Editing a nanobody against ribosomal protein bS6

The target was bS6, a protein of the bacterial small ribosomal subunit. Its binding site was a largely hydrophobic face of beta strands, bordered by loops and part of a helix.

Target sequence: MKTKTTKATKTVKISKEIKTAETKPVVGVAHQYELVVVYPSSENELGAEKLISEKCKKRSLKVVSVDKWGTKTMAYEIKKQSRGYYLKLVIEGAAEAVQLLEKDLQMDDTMLRFLLIRI

Starting nanobody: EVQLLESGGGEVQPGGSLRLSCAASGFTLIGDSVHWYRQAPGKQREWVSTIFDGVFQLYASSVKGRFTISRDNAKNTLYLQMSSLRAEDTAVYYCAKSVWDKEGLGQVYYWGQGTLVTVKP

Modelled complex:
Amino acid sequence: MKTKTTKATKTVKISKEIKTAETKPVVGVAHQYELVVVYPSSENELGAEKLISEKCKKRSLKVVSVDKWGTKTMAYEIKKQSRGYYLKLVIEGAAEAVQLLEKDLQMDDTMLRFLLIRI
Amino acid sequence: EVQLLESGGGEVQPGGSLRLSCAASGFTLIGDSVHWYRQAPGKQREWVSTIFDGVFQLYASSVKGRFTISRDNAKNTLYLQMSSLRAEDTAVYYCAKSVWDKEGLGQVYYWGQGTLVTVKP
């Protein structure tokens, strides 16, 4: 397992460069946000949670809590669907990371609706 | 053309109650999201409550259990019933509507002029 030790040592030196590139860690004060997402009801409960959690992790956002509202009838039809699967999350991170998440959600073709509010 | 007009602000003692109204014209309140925000002196505007997707009520933790958002579709009016008011609730309260702008890649907000709520210590 010698190669992993050698790679870890090299990674430490590379991580100095990566840490320099990672000097864009969470910039600014972390804040909490309310995020509601509505996925198609064909997405199962675990799939929807996994999708949104991975999007948050990609942007270095912490998921503080998840509230499963379940499948509900929407106020009006979206993408030929009258029902959606609703999740409410509290997430935490810098405003810049949340702005990137917002763009990711806007680009997600499976997303029916979302709401993102700084709390 | 879209207009939101808040009313019902005023002066109240701690522990008291107040009901804010927001009359909408130029659009209906059905279907999209409508909100209450507030701005205390010297502070950033902060979110208070939302009716999301026409049906779901959301509240900031500082007001949950004390404030109730509702609407009357026949009157095209949004309400905020405030109870157990505290000095820290003193602020200008704003009604807002957000709509999807397909071209702008998100929601666009329309704001009212605000109504002042003062909770005397």

All structures and outcomes here were computed predictions, plausible but never verified by measurement. Residues were numbered sequentially along each chain, without an antibody scheme. Edited positions always belong to the binder, whose binding loops are CDR1, CDR2 and CDR3. Each mutant was built from and compared with the incumbent, the best design so far.

1. The first mutant changed H to V at position 35 in CDR1 and F to H at position 56 in CDR2. H35 had grazed target L115, while F56 had rested against target W69, K72 and Y86. The pair was predicted to diminish binding sharply. No reliable pose emerged, perhaps partly because polar histidine suited that aromatic patch poorly.

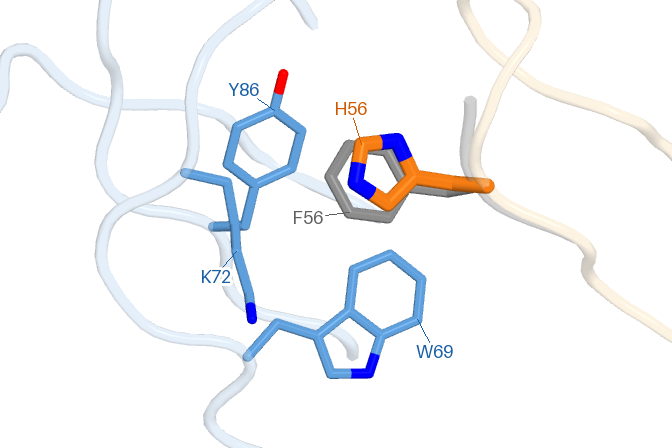
F to H at position 56 on the incumbent's pose, with the old side chain gray, the new orange, and target W69, K72 and Y86 blue. Dashes in these pictures mark polar contacts in a single prediction; the text goes by what most predictions agree on, which may be fewer bonds.

2. Next came G to I at position 31 in CDR1 and F to Y at position 52 in CDR2. G31 had brushed target Y76 and R113; F52 had nestled among target V36, V38, Y86, R113, F114 and L115. Predicted binding diminished. In a shifted pose, I31 gained packing and a backbone hydrogen bond with target Y76, but Y52 lost target Y86. The greasy pocket may have disfavored a hydroxyl.

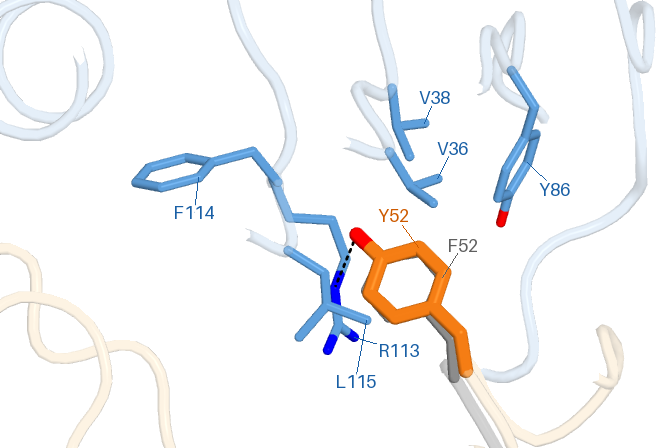
F to Y at position 52, among target V36, V38, Y86 and L115.

3. This CDR2 mutant combined T to V at position 50, F to D at position 52 and L to W at position 58. T50 had skimmed target L115 and I117, F52 had filled its pocket, and L58 had leaned on target W69. Modelled binding diminished greatly. The binder could not be placed confidently, plausibly because burying aspartate's charge is costly.

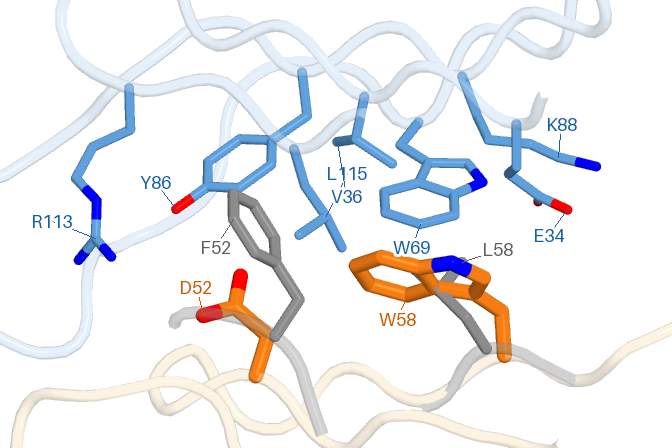
F to D at position 52 and L to W at position 58 on the incumbent's pose, near target V36, W69 and Y86.

4. The edits were T to R at position 50, Y to L at position 59 in CDR2, and L to D at position 105 in CDR3. T50 had made only glancing contacts, Y59 no steady ones, and binder L105 a backbone hydrogen bond to target Q106. Together they were predicted to diminish binding. R50 formed a salt bridge with target E34, and binder W100 gained packing as the pose moved. Losing the Q106 bond and binder F52's contact with target F114 may have outweighed this.

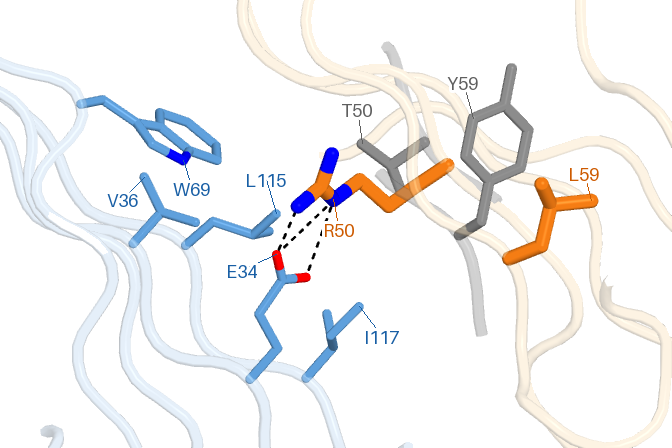
T to R at position 50 and Y to L at position 59, with target E34, L115 and I117.

5. F to Y at position 52 returned, alongside F to L at position 56. The old rings had covered the pocket and the neighboring target W69 patch. Binding diminished in the prediction. Y52 lost target R113 and F114, and L56 kept only W69, although binder V55 reached target K72. Thinner packing was a likely cause.

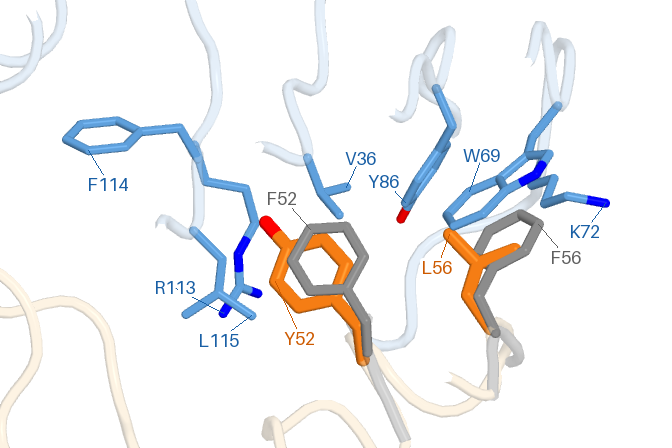
F to Y at position 52 and F to L at position 56 near target W69, Y86 and L115, with the old binder overlaid on the new pose.

6. This mutant carried T to K at position 50, F to S at position 56 and G to D at position 106 in CDR3. F56 had covered the target W69 patch, whereas T50 and G106 had hardly met the target. The model predicted severely diminished binding. It found no dependable pose; removing a large hydrophobic group while adding charges may have been responsible.

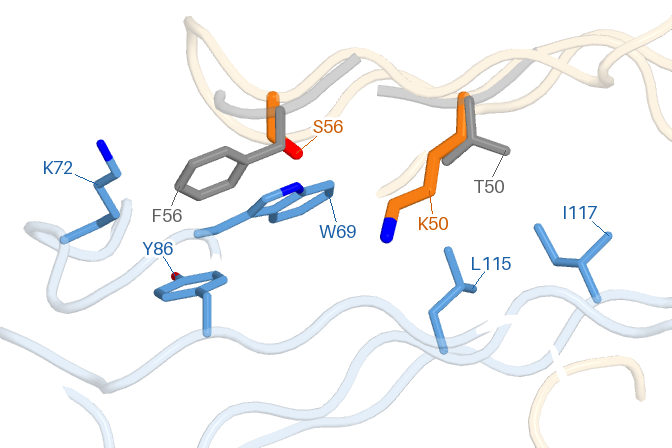
F to S at position 56 and T to K at position 50 on the incumbent's pose, beside target W69, Y86 and I117.

7. F to Q at position 52 accompanied W to I at position 100 in CDR3. F52 had occupied the pocket, and W100 had lain against target F114. Predicted binding was greatly diminished. No trustworthy pose remained, suggesting that at least one of these rings had anchored the binder.

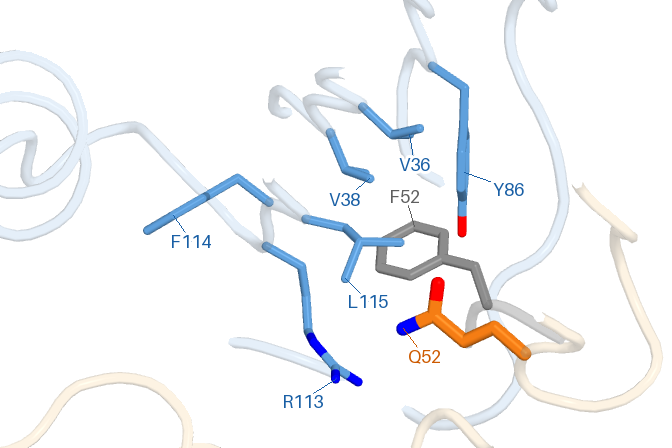
F to Q at position 52 on the incumbent's pose, among target V36, V38 and F114.

8. Here G to I at position 31 joined W to Y at position 100 and L to P at position 105. G31 had brushed target Y76 and R113, W100 had met target F114, and binder L105 had hydrogen-bonded to target Q106. The combination was predicted to boost binding and became the incumbent. I31 packed and made a backbone hydrogen bond with target Y76, while Y100 contacted target R113 and F114. These gains probably offset the lost Q106 bond and binder K102's approach to the similarly charged target K79.

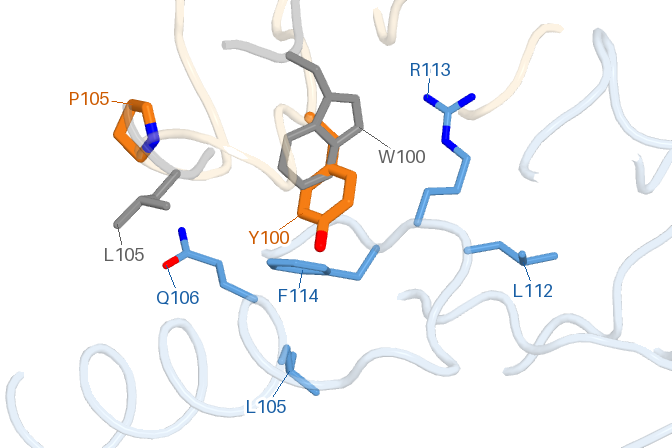
W to Y at position 100 and L to P at position 105, near target Q106, R113 and F114.

9. The new incumbent received T to A at position 50, F to I at position 52 and Y to R at position 100. The old residues had contacted target I117, the pocket, and target R113 and F114, respectively. Computed binding diminished. The pose shifted, and R100 reached target Y76 and I78 but neared positive K79. A50 and I52 made little contact, probably leaving the pocket underfilled.

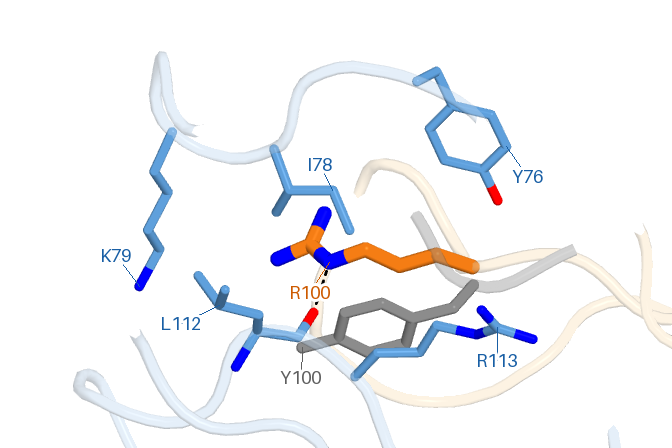
Y to R at position 100 near target Y76, I78 and K79, with the old binder overlaid on the new pose.

10. F to L at position 52 was paired with S to Q at position 98 in CDR3. F52 had spanned the pocket; S98 had lacked a steady partner. This was predicted to diminish binding. In an altered pose, Q98 hydrogen-bonded to the target L116 backbone, but L52 retained only target V36 and L115. Hydrophobicity without the ring's breadth seemed insufficient.

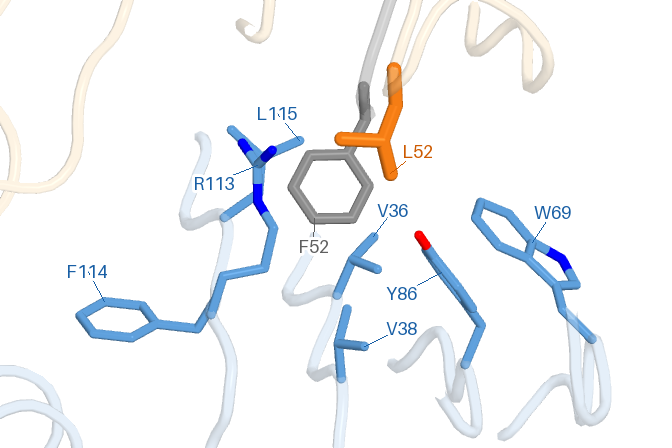
F to L at position 52, with target V36, V38, Y86 and L115.

11. Another mutant combined F to L at position 52, L to I at position 58 and Y to N at position 109 in CDR3. F52 had held the pocket, L58 had met target W69, and Y109 had grazed target L116 and I117. Predicted binding diminished steeply. No pose was convincing, so the other edits may have compounded the ring's loss.

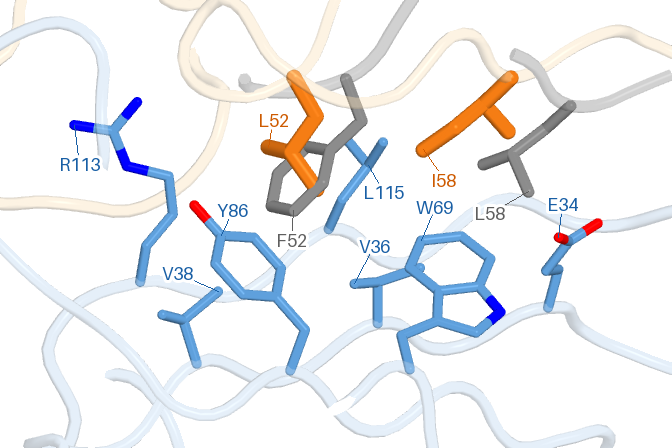
F to L at position 52 and L to I at position 58, near target V36, W69 and L115.

12. Within CDR3 came G to R at position 106, V to E at position 108 and Y to W at position 109. G106 had brushed target Q106, V108 had no steady contact, and Y109 had only faint ones. The edits boosted predicted binding and were carried forward. None of the new residues engaged the target firmly, so their contacts did not explain the gain. A shifted pose may have helped, bringing binder T50 onto target L115 and binder P105 onto target Q106 and M111.

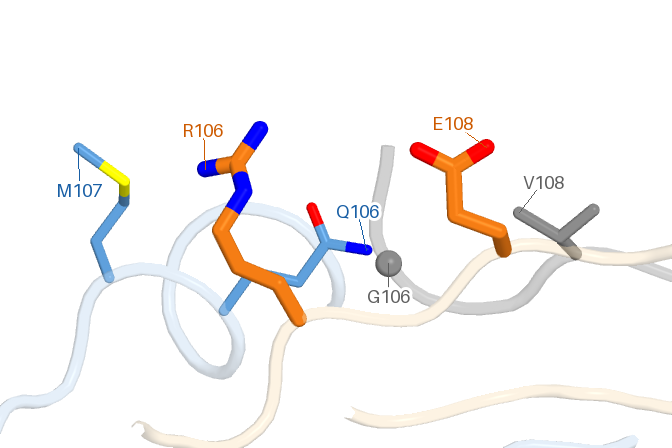
G to R at position 106 and V to E at position 108, with target Q106 and M107.

13. Y to W at position 100, R to G at position 106 and W to Y at position 109 restored starting residues. Y100 had pressed on target R113 and hydrogen-bonded to the target F114 backbone; the others had little or no contact. Binding was predicted to diminish greatly. The pose moved, W100 found no steady partner, and packing by binder T50 on target L115 and binder P105 on target M111 disappeared. These CDR3 residues may have jointly positioned the loop.

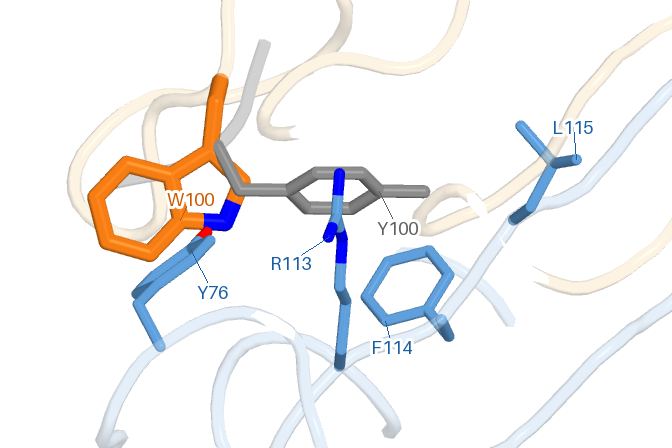
Y to W at position 100, with target Y76, R113 and F114.

14. In CDR2, V to I at position 55 came with F to I at position 56. V55 had lacked steady contact, while F56 had covered target W69, K72 and Y86. The model predicted a boost in binding, making this the incumbent. I56 preserved those partners, and I55 added target A75 and Y86. Wider hydrophobic coverage probably helped, and position 56 apparently needed no ring.

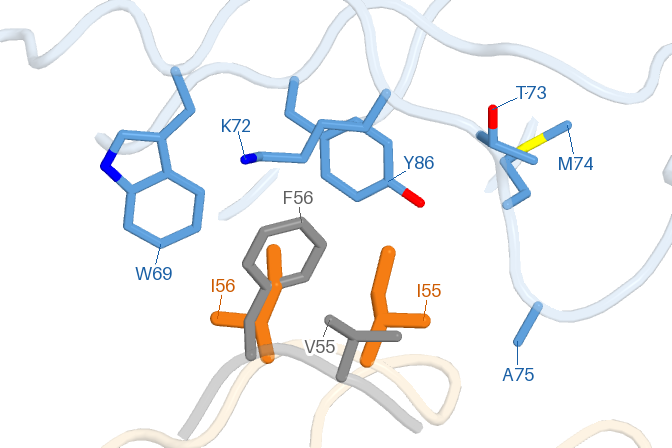
V to I at position 55 and F to I at position 56, beside target W69, K72, A75 and Y86.

15. This mutant took F to L at position 52, Y to F at position 100 and E to G at position 103 in CDR3. F52 had filled the pocket, Y100 had engaged target R113 and F114, and E103 had skimmed target K79. Modelled binding diminished sharply. The binder shifted, L52 kept only target V36 and L115, and F100, lacking tyrosine's hydroxyl, disengaged. New backbone bonds from G103 to target F114 and L116 apparently could not compensate.

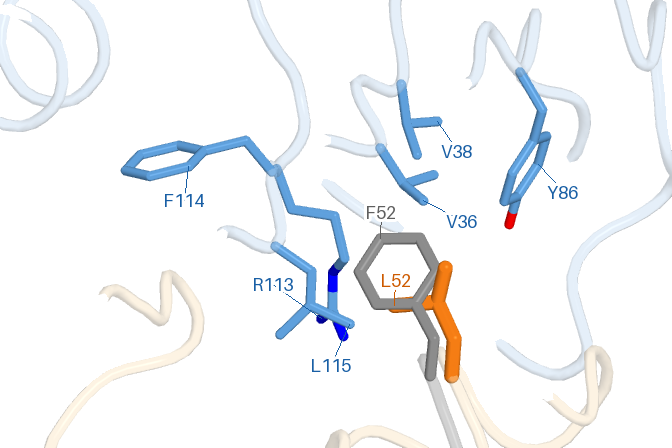
F to L at position 52, among target V36, Y86, F114 and L115.

16. I to W at position 30 and I to N at position 31, both in CDR1, joined E to T at position 103. I30 had grazed target Y76, I31 had packed against it, and E103 had brushed target K79. Predicted binding diminished. N31 still met Y76, W30 just reached target A75, and T103 had no steady partner. These small contact changes left the result unexplained.

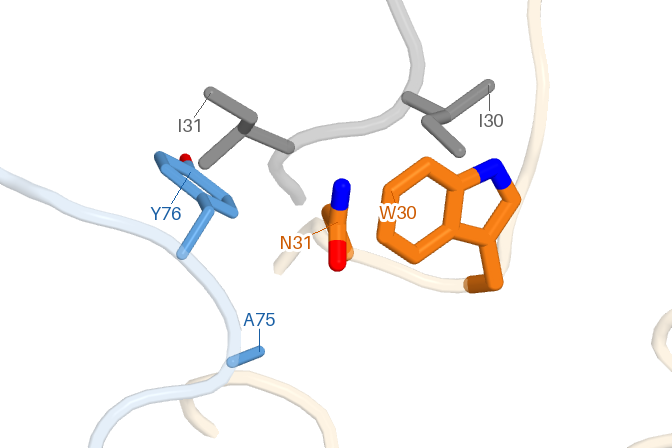
I to W at position 30 and I to N at position 31 near target A75 and Y76, with the old binder overlaid on the new pose.

17. The edits were I to Y at position 31 and, in CDR3, G to D at position 104 and P to I at position 105. I31 had met target Y76, G104 had made a backbone hydrogen bond to target R113, and P105 had rested on target Q106, M111 and F114. They were predicted to diminish binding. Y31 held Y76, but CDR3 moved toward Q106, and binder D101 and D104 lacked the earlier R113 bonds. Glycine and proline may have supported the loop's shape.

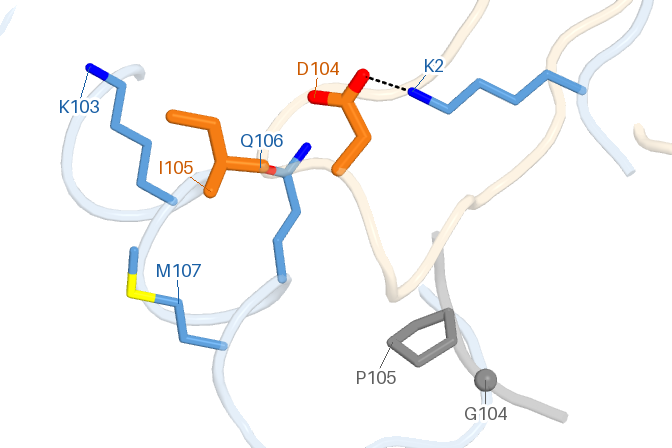
G to D at position 104 and P to I at position 105 near target Q106 and M107, with the old binder overlaid on the new pose.

18. D to M at position 53 in CDR2 accompanied Y to W at position 100 and E to F at position 103. D53 had hydrogen-bonded to target Y86, Y100 had engaged target R113 and F114, and E103 had grazed target K79. Computed binding diminished. In a changed pose, M53 packed against target M74 and R113, and W100 against target Q106, R113 and F114. This apparently failed to repay the lost hydrogen bonds to Y86, R113 and F114.

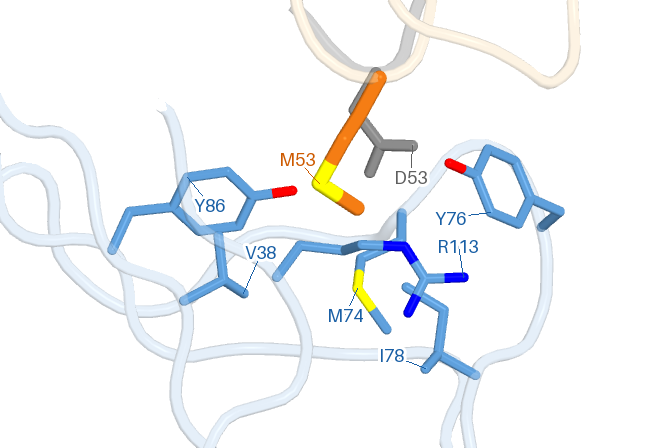
D to M at position 53 near target M74, Y86 and R113, with the old binder overlaid on the new pose.

The best design was mutant 14, which also carried the edits of mutants 8 and 12. Together they were predicted to boost binding greatly over the start.

Final nanobody: EVQLLESGGGEVQPGGSLRLSCAASGFTLIIDSVHWYRQAPGKQREWVSTIFDGIIQLYASSVKGRFTISRDNAKNTLYLQMSSLRAEDTAVYYCAKSVYDKEGPRQEWYWGQGTLVTVKP

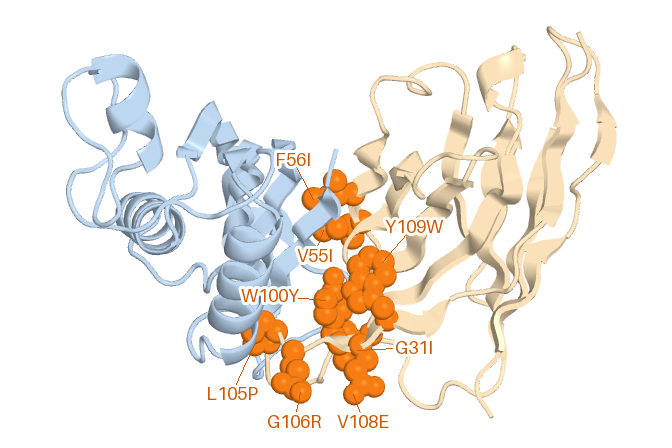
The final complex, with the target pale blue, the binder pale orange and side chains differing from the start as orange spheres.

The predictions favored a hydrophobic CDR2 centered on binder F52, in the pocket formed by target V36, V38, Y86, R113, F114 and L115. Every mutant replacing it fared worse, although each carried other edits. Around it, aliphatic I55, I56 and L58 covered target W69, K72, A75 and Y86, while binder D53 supplied a hydrogen bond to Y86. Binder I31 met target Y76, T50 met target L115, and framework W47 lay against target I117 and I119.

In CDR3, the predictions favored Y100, combining packing with a hydrogen bond, and the G104 and P105 pair, in a loop whose D101 and Q107 also bonded to target R113 and F114. R106, E108 and W109 were favored as a group despite scant contact. The choices to avoid, as far as combined edits could show, were smaller or more polar residues at position 52, polar ones at 56, positive charges at 50, and trading the hydrogen bonds to target R113 and F114 for hydrophobic bulk.